Scientist: The target is the nucleotidyltransferase substrate binding protein of the HI0074 family, from Bacteria, and the binder is a nanobody. Residues in each are numbered sequentially along the chain shown.
Target sequence: MQDIRWQQRFNNFTRVFQTLTEAVELAQTRELTKLEQQGLIQSFEFTHELAWNVLKDYLQYQGITDLTGSRDATRAAFKNGLIEQGEDWMKMIAARNKTSHTYNLNVATAVAEDILNRFYPAFASMATKFTELSEQQDIDP
Starting nanobody, the first template: DVQLQASGGGSVQAGGSLRLSCVASQNVRDFPTIGWYRQVPGSQRERVALIIVSIILYAGSVEGRFTISRDNAKNSIYLQMNNLKPEDSAVYYCRAKDDNNYWGQGTQVTVSS

Co-folded model of the target and the binder:
């Protein structure tokens, strides 16, 4: 088996991140409709789910195995220098809790703004870091 | 299988410009990561410029002088190289990555004093 679990998960993350990026770029050109705003939020949720699992998979690959969820994985990833903006990453977890179960326009609008201004840049930073880590595996003799 | 065809290399004097092109057999939009790397004989291949989805990264030694871009309609990746220096001389390889790594065959850039 040549594929490593965190690398496979990271590849999937980049595909979902591309979808989120399209929604973010649309929002930068015009106001989103309510349907599009829900699409942005859903894309964020998928992106975050894959992102924290990439963090967990990488940490487990490095021998850190006592991780019991997104909050633990996020804290350990920050401690180990895999992500920056730890406060923004913790806000992602809170944002997903706020948007589950019930549509609320004020909540959805606030979460959408955080996605554009805080969460998307944090995902971009992670994408950069893990691309560099992946390159070490791809081109290391 | 994905094929990448690199071109645009050549010889130029220091301070000159070159534009490298890389044509893919598939839509370049399908690859979250695309970029240019270079290698001097006896050294490791090094990253020059990368597009990760929407993020553009440059090696510090080329920042401000080189510009990576893509044209999805032409399935092409470009590297505009301005103010070239002798230390930029290398074989330049384009790369596209999804679950797999695909490399172009390389194009030689030679910058003379």
């Amino acid at each position: 088996m040549q594929d490593i679990r965190w690398q496979q998960r990271f590849n999937n993350f980049t595909r979902v991140f591309q979808t989120l990026t399209e929604a973010v770029e649309l929002a930068q050109t015009r106001e989103l409709t309510k349907l599009e705003q829900q699409g942005l939020i859903q894309s964020f949720e998928f992106t975050h789910e894959l992102a924290w699992n990439v963090l967990k998979d990488y940490l487990q690959y490095q021998g850190i195995t006592d991780l019991t969820g997104s909050r633990d994985a996020t804290r350990a990833a920050f401690k180990n220098g895999l992500i920056e903006q730890g406060e923004d990453w913790m806000k992602m977890i809170a944002a997903r809790n706020k948007t589950s179960h019930t549509y609320n326009l004020n909540v959805a609008t606030a979460v959408a703004e955080d996605i554009l201004n805080r969460f998307y840049p944090a995902f971009a930073s992670m994408a950069t870091k893990f691309t560099e880590l992946s390159e070490q595996q791809d081109i290391d003799p | 299988d994905v094929q990448l065809q690199a071109s645009g290399g050549g010889s130029v004097q220091a301070g000159g410009s070159l534009r490298l092109s890389c044509v893919a057999s598939q839509n370049v939009r399908d690859f979250p990561t695309i970029g240019w790397y270079r290698q001097v004989p006896g050294s490791q291949r090094e990253r020059v410029a990368l597009i990760i989805v929407s993020i553009i990264l440059y090696a510090g030694s080329v920042e401000g002088r080189f510009t990576i871009s893509r044209d999805n309609a032409k399935n092409s990746i470009y590297l505009q190289m301005n103010n070239l220096k002798p230390e930029d001389s290398a074989v330049y390889y384009c790369r596209a990555k999804d679950d797999n790594n695909y490399w172009g065959q390389g194009t030689q850039v030679t910058v003379s004093s």
All structures and binding effects discussed here are computed predictions, not laboratory measurements. The first edit is Val53 to Leu, in CDR2. What does it do?

Colleague: In the template, Val53 packs against the target's Phe17, Gln18 and Thr21. The edit is predicted to be strongly harmful, so the template keeps Val53. The model finds no reliable placement for the mutant, which leaves no new contacts to interpret. Leucine is larger than valine, and the extra bulk may not fit here, but that is only an inference.

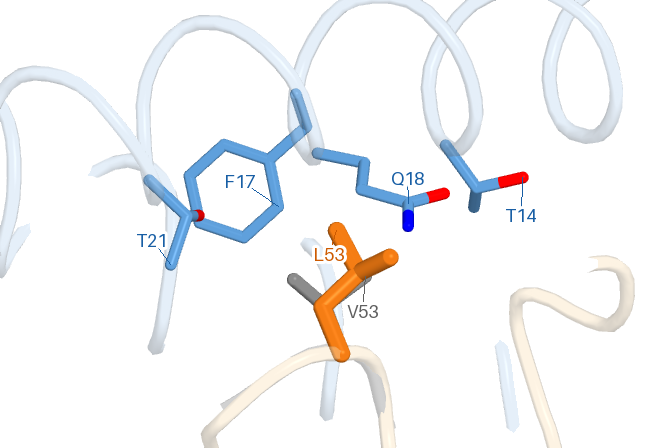
Val53 to Leu near the target's Thr14, Phe17, Gln18 and Thr21, with the old side chain in gray, the new one in orange and the target's residues in blue. In every panel, a dashed line is a polar contact in that particular model; a bond that most other predictions lack is treated as absent in the text.

Scientist: Next is CDR3, with Asp99 to Leu.

Colleague: Asp99 hydrogen-bonds to the target's Asn11 and forms a salt bridge with its Arg15. Replacing it is predicted to be helpful, and Leu99 enters the template. The new side chain gives up both polar contacts and packs on the target's Gln8 and Asn11 instead. Nonpolar packing probably counts for more here than the charge pairing did.

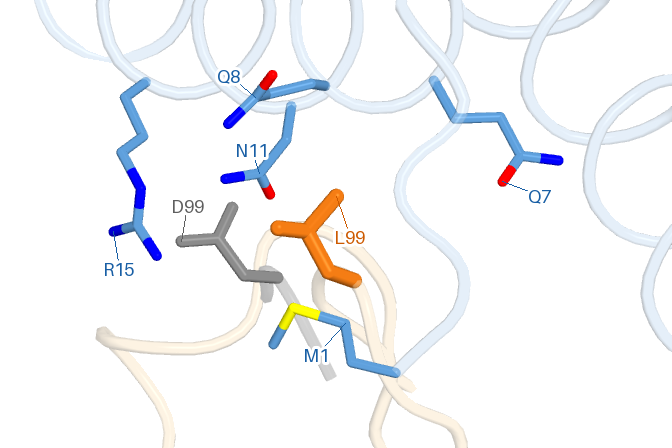
Asp99 to Leu, drawn with the target's Met1, Gln7, Gln8, Asn11 and Arg15.

Scientist: Does that position need a leucine? Consider Leu99 to Thr.

Colleague: Leu99 is the residue now packing on the target's Gln8 and Asn11. The threonine mutant is predicted to be harmful, so Leu99 stays. Thr99 only grazes Asn11, although the backbone of the neighboring Asp98 gains a hydrogen bond to that same target residue. Threonine is smaller and more polar, so lost packing is the likely reason.

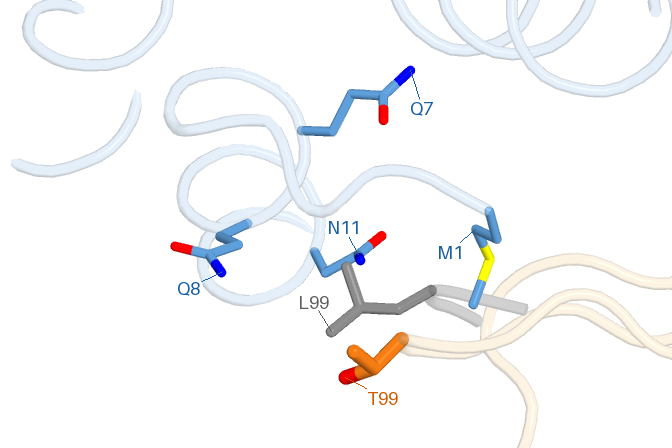
Leu99 to Thr, with the target's Met1, Gln7, Gln8 and Asn11.

Scientist: One residue along in CDR3, what about Asn100 to Leu?

Colleague: Asn100 has little to lose, as it makes only a faint contact with the target's Met1. Even so, the edit is predicted to be harmful, and the template is unchanged. Leu100 has no lasting contact with the target. Nearby, Asp98 gains a salt bridge with the target's Arg15, and the backbone of Leu99 gains a hydrogen bond to Asn11. Those gains would suggest the opposite result, so the contacts don't explain this one.

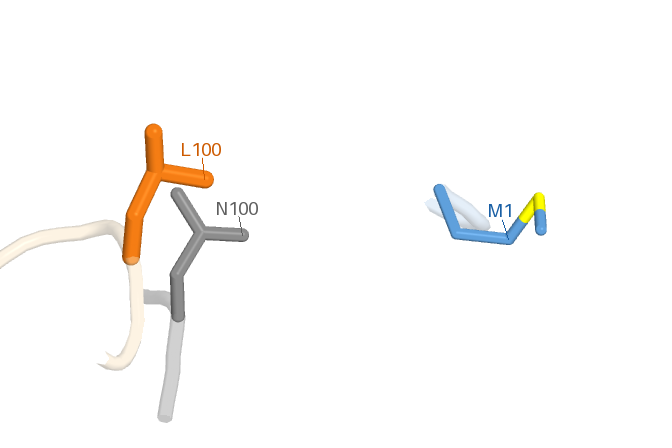
Asn100 to Leu, beside the target's Met1.

Scientist: Now a double mutant: Ile52 to Phe in CDR2, with Asn101 to Ile in CDR3.

Colleague: Ile52 packs on the target's Thr131, while Asn101 hydrogen-bonds to its Asp138. Together the edits are predicted to be harmful, and neither is kept. Phe52 reaches more of the target, packing on Phe10, Thr14, Phe17 and Ala127. Ile101 still packs on Asp138 but has lost the hydrogen bond. That loss may contribute, though the pair can't show which edit is responsible.

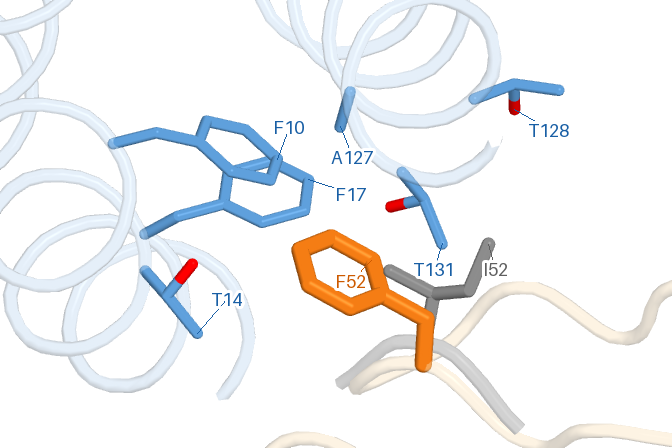
Ile52 to Phe, with the target's Phe10, Thr14, Phe17, Ala127, Thr128 and Thr131.

Scientist: And position 52 by itself, Ile52 to Leu?

Colleague: Again the contact at stake is the packing on the target's Thr131. This edit is predicted to be harmless, with no real change either way, and the template keeps Ile52. Leu52 packs on the target's Ala127, while the binder's own Leu50 takes over the contact with Thr131. The two side chains are similar in size and both nonpolar, which fits the result.

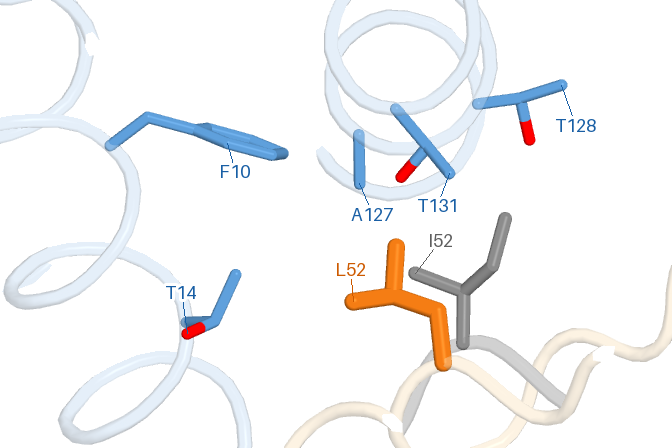
Ile52 to Leu, with the target's Phe10, Thr14, Ala127, Thr128 and Thr131.

Scientist: Same position, different chemistry: Ile52 to Tyr.

Colleague: From that single packing contact on Thr131, the change is predicted to be strongly helpful, and Tyr52 joins Leu99 in the template. Tyr52 packs on the target's Phe10, Thr14, Phe17 and Ala127, and also hydrogen-bonds to Thr14. The binder's Arg47 now packs on the target's Glu135, while Arg29 loses a salt bridge with Glu22. Tyrosine likely suits this spot because it offers both an aromatic ring and a polar hydroxyl.

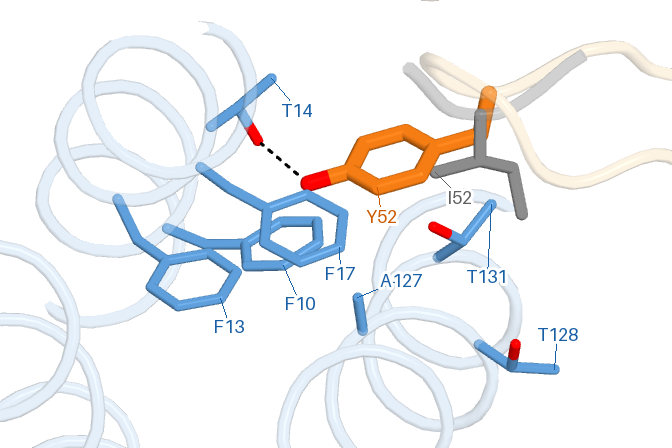
Ile52 to Tyr, with the target's Phe10, Phe13, Thr14, Phe17, Ala127, Thr128 and Thr131.

Scientist: Suppose both new residues change at once, Tyr52 to Leu and Leu99 to Asp.

Colleague: Tyr52 makes the contacts just described, and Leu99 packs on the target's Asn11. The double mutant is predicted to be strongly harmful, so both residues stay. Leu52 keeps Phe10 and Phe17 and adds Thr131, but has no hydrogen bond to Thr14. Asp99 regains the salt bridge with the target's Arg15, while Arg47 loses its contacts with Glu132 and its packing on Glu135. The restored charge pair evidently doesn't make up for the losses, though their shares can't be separated.

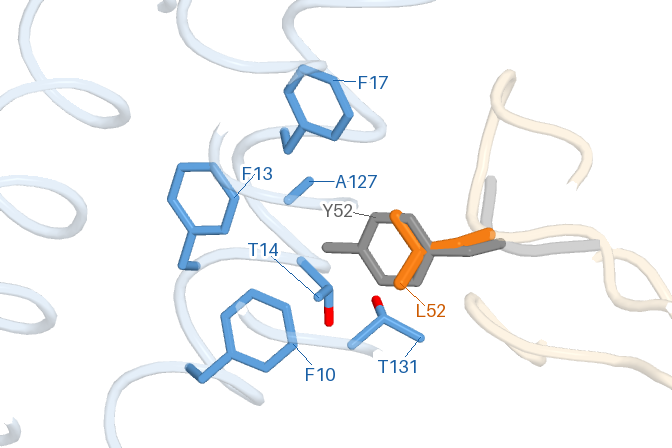
Tyr52 to Leu, with the target's Phe10, Phe13, Thr14, Phe17, Ala127 and Thr131.

Scientist: Over to CDR1, and Pro32 to Leu.

Colleague: Pro32 packs on the target's Thr14. The edit is predicted to be harmful, and the proline remains. Yet Leu32 touches more of the target, packing on Asn11 and Arg15 as well as Thr14. The contact list therefore gives no reason for the result.

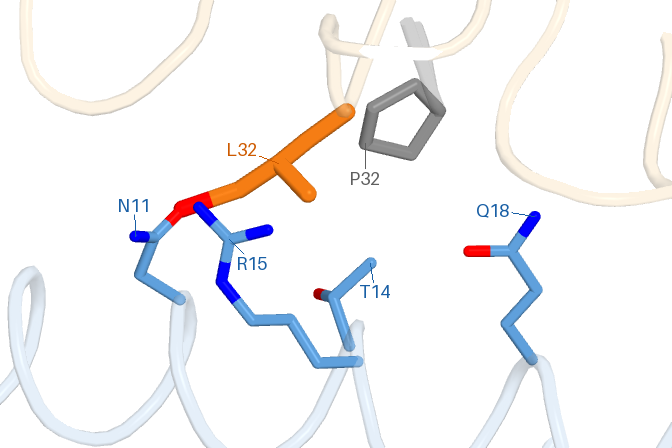
Pro32 to Leu, with the target's Asn11, Thr14, Arg15 and Gln18.

Scientist: Back in CDR2, Leu50 to Phe?

Colleague: Leu50 packs on the target's Thr131. Phenylalanine is predicted to be harmful here, so the template keeps its leucine. Phe50 still packs on Thr131, and Tyr52 now does so too. Nothing visible is lost; the larger ring may be harder to accommodate, but the contacts don't show it.

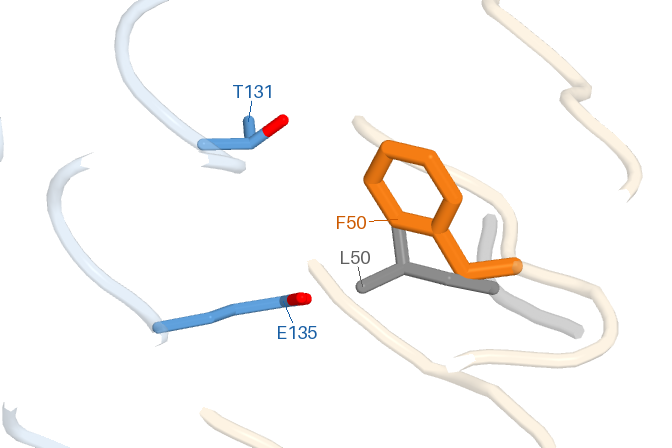
Leu50 to Phe, with the target's Thr131 and Glu135.

Scientist: Then Leu57 to Ser, at the far end of CDR2.

Colleague: Leu57 packs on the target's Thr128. The serine mutant is predicted to be harmful and isn't carried forward. Ser57 holds no lasting contact. Elsewhere, Arg47 loses a salt bridge with the target's Glu132 and Ser54 a hydrogen bond to Tyr120, while Lys97 gains packing on Asp138. Serine is small and polar, so it probably can't replace leucine's nonpolar packing.

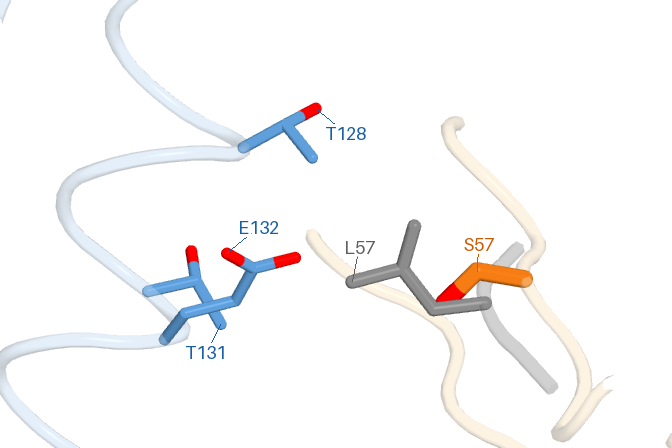
Leu57 to Ser, with the target's Thr128, Thr131 and Glu132.

Scientist: Another CDR2 pair: Tyr52 to Leu with Ser54 to Lys.

Colleague: Tyr52 has its aromatic packing and its hydrogen bond to the target's Thr14, and Ser54 hydrogen-bonds to Tyr120. The pair is predicted to be strongly harmful, and the template stands. Lys54 does find a partner, forming a salt bridge with the target's Glu25 and packing on Thr21 and Glu25. Leu52, however, packs only on Thr14 and Ala127. Losing the tyrosine's contacts likely outweighs the new charge pair, but the lysine isn't tested alone.

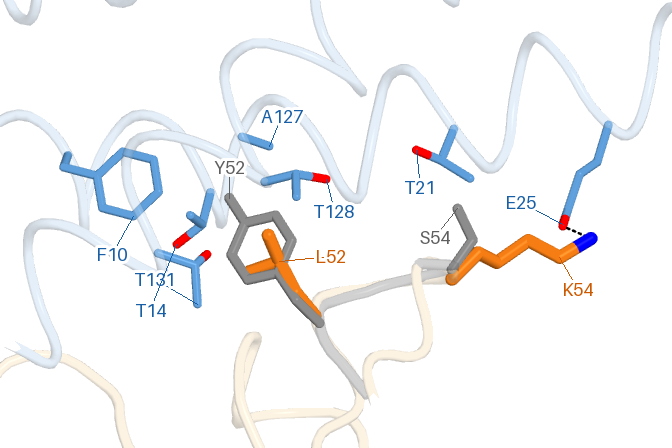
Tyr52 to Leu and Ser54 to Lys, with the target's Phe10, Thr14, Thr21, Glu25, Ala127, Thr128 and Thr131.

Scientist: What about Pro32 to Trp together with Tyr52 to Asn?

Colleague: Pro32 packs on the target's Thr14, next to where Tyr52 packs and hydrogen-bonds. This mutant is predicted to be strongly harmful, so neither edit is kept. Trp32 packs on Asn11, Thr14 and Arg15, but Asn52 has only a hydrogen bond to Thr131. Arg47 also loses its salt bridge with the target's Glu135. Asparagine has no aromatic ring to replace the lost packing, a probable factor, though the tryptophan may matter too.

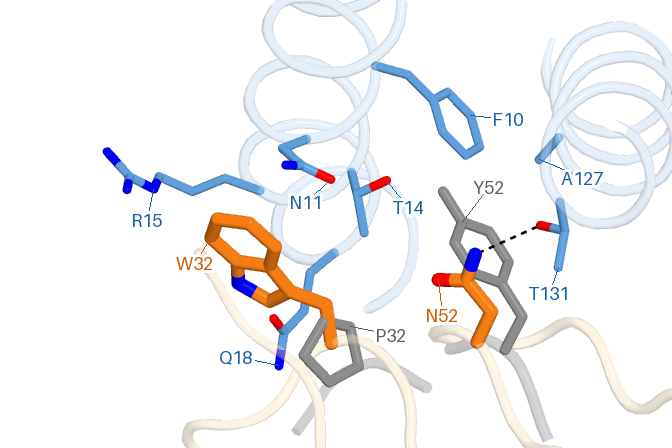
Pro32 to Trp and Tyr52 to Asn, with the target's Phe10, Asn11, Thr14, Arg15, Gln18, Ala127 and Thr131.

Scientist: In CDR3, consider Asp98 to Pro with Leu99 to Lys.

Colleague: Asp98 hardly meets the target's Asn11, whereas Leu99 packs on it. The pair is predicted to be harmless, about level with the template, which doesn't change. Pro98 has no lasting contact and Lys99 only brushes Met1, but the whole binder shifts on the target. Tyr52 now packs on Asn11 and Thr131 and hydrogen-bonds to the backbone of Asn11, giving up its hydrogen bond to Thr14. These new contacts may offset the losses.

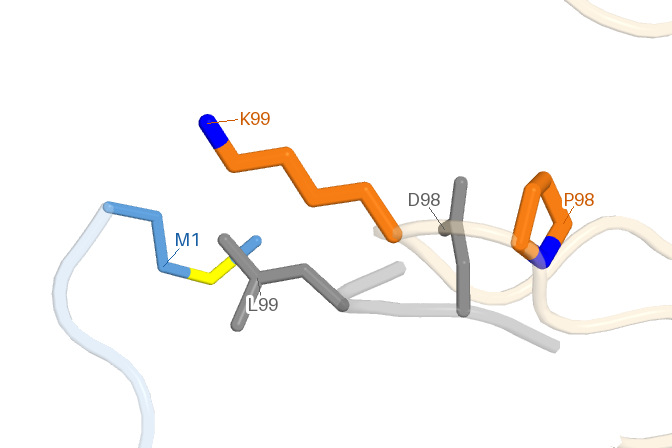
Asp98 to Pro and Leu99 to Lys near the target's Met1, with the old binder laid onto the new pose.

Scientist: Next, Pro32 to Thr with Asn101 to Ile.

Colleague: Pro32 packs on the target's Thr14; Asn101 packs on and hydrogen-bonds to Asp138. Together the edits are predicted to be helpful, and both enter the template. Thr32 keeps the packing on Thr14 and adds a hydrogen bond to Asn11. Ile101 keeps only its packing. Arg29 gains a salt bridge with the target's Glu22 and a backbone hydrogen bond to Gln18, although Arg47 loses its salt bridge with Glu132. Threonine's small, polar side chain may help, but the pair doesn't isolate it.

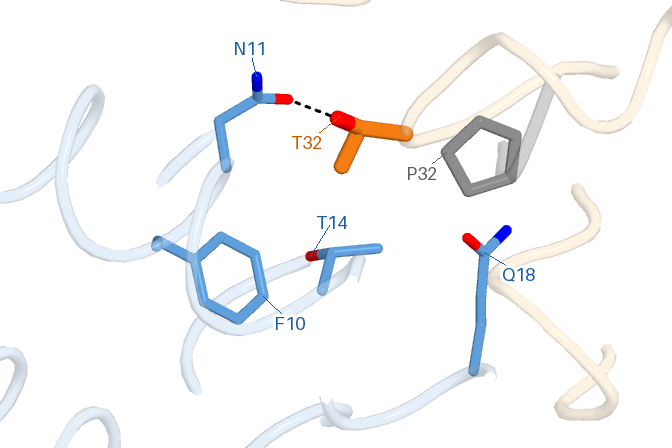
Pro32 to Thr, with the target's Phe10, Asn11, Thr14 and Gln18.

Scientist: And a subtle one in CDR2, Ile55 to Val?

Colleague: Ile55 packs on the target's Phe17 and Ala124. Trimming it is predicted to be harmful, so isoleucine stays. Val55 reaches Ala124 but not Phe17, and Thr32 loses its packing on Thr14. The shorter side chain probably leaves less nonpolar contact.

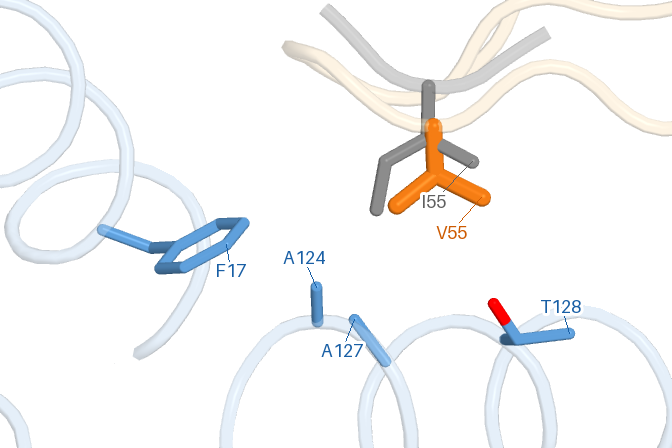
Ile55 to Val, with the target's Phe17, Ala124, Ala127 and Thr128.

Scientist: Now Tyr52 to Ala with Ile101 to Thr.

Colleague: Tyr52 still has its packing and its hydrogen bond to the target's Thr14, and Ile101 packs on Asp138. The pair is predicted to be strongly harmful, and the template keeps both residues. Ala52 scarcely reaches Thr131, Thr101 has no lasting contact, and the binder shifts. Arg47 loses its salt bridge with Glu135, and Thr32 its hydrogen bond to Asn11. Alanine is too small to replace the tyrosine's contacts, a likely contributor, but the two edits aren't separated.

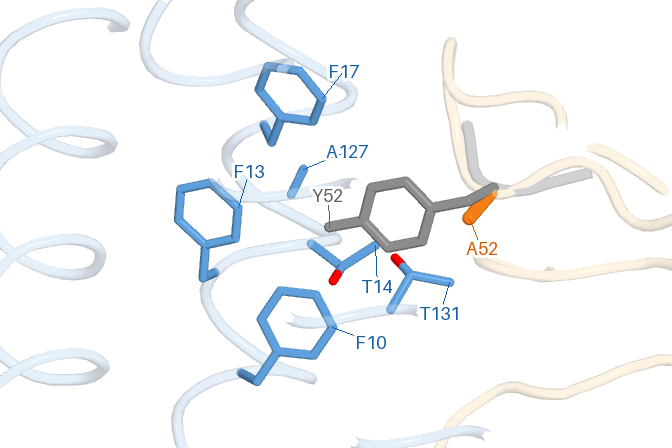
Tyr52 to Ala, with the target's Phe10, Phe13, Thr14, Phe17, Ala127 and Thr131.

Scientist: Where does that leave the template?

Colleague: The best design carries four edits: Pro32 to Thr, Ile52 to Tyr, Asp99 to Leu and Asn101 to Ile. It is predicted to bind far better than the starting nanobody.
Best design: DVQLQASGGGSVQAGGSLRLSCVASQNVRDFTTIGWYRQVPGSQRERVALIYVSIILYAGSVEGRFTISRDNAKNSIYLQMNNLKPEDSAVYYCRAKDLNIYWGQGTQVTVSS

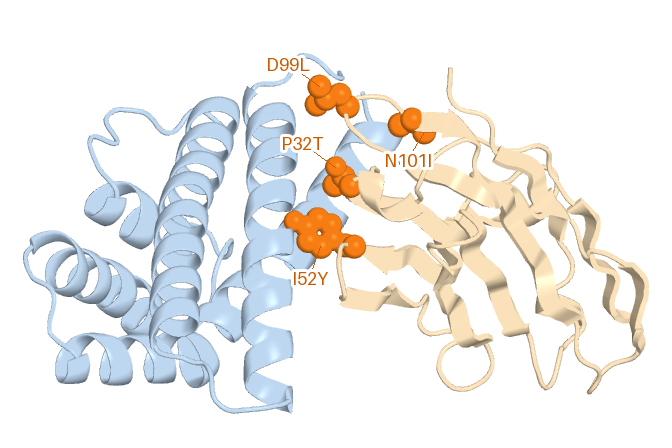
The whole complex, with the target in pale blue, the binder in pale orange and the side chains that differ from the start as orange spheres.

Scientist: So what does this target want from a binder?

Colleague: The predictions favor a mostly nonpolar CDR2 surface centered on Tyr52, which packs against the target's Phe10, Thr14, Phe17 and Ala127 and hydrogen-bonds to Thr14. Isoleucine and leucine look equivalent there, and weaker. Every mutant that removes the tyrosine is strongly harmful, though each carries a second edit.

Around it, the predictions favor Val53, Ile55, Leu57 and Leu50. Avoid leucine at 53, valine at 55, serine at 57 and phenylalanine at 50. At 99, leucine beats aspartate and threonine, but lysine is tolerated alongside Pro98, so the preference isn't absolute. Leucine at 100 is best avoided.

At 32, threonine looks promising and leucine unfavorable, even with more contacts. Isoleucine at 101 appears in one harmful pair and one helpful one, so its own effect is unresolved.

At the edge, the binder's Arg47, Arg95 and Lys97 sit opposite the target's acidic Glu135 and Asp138. Keeping those positive charges is sensible, though none of them is tested directly.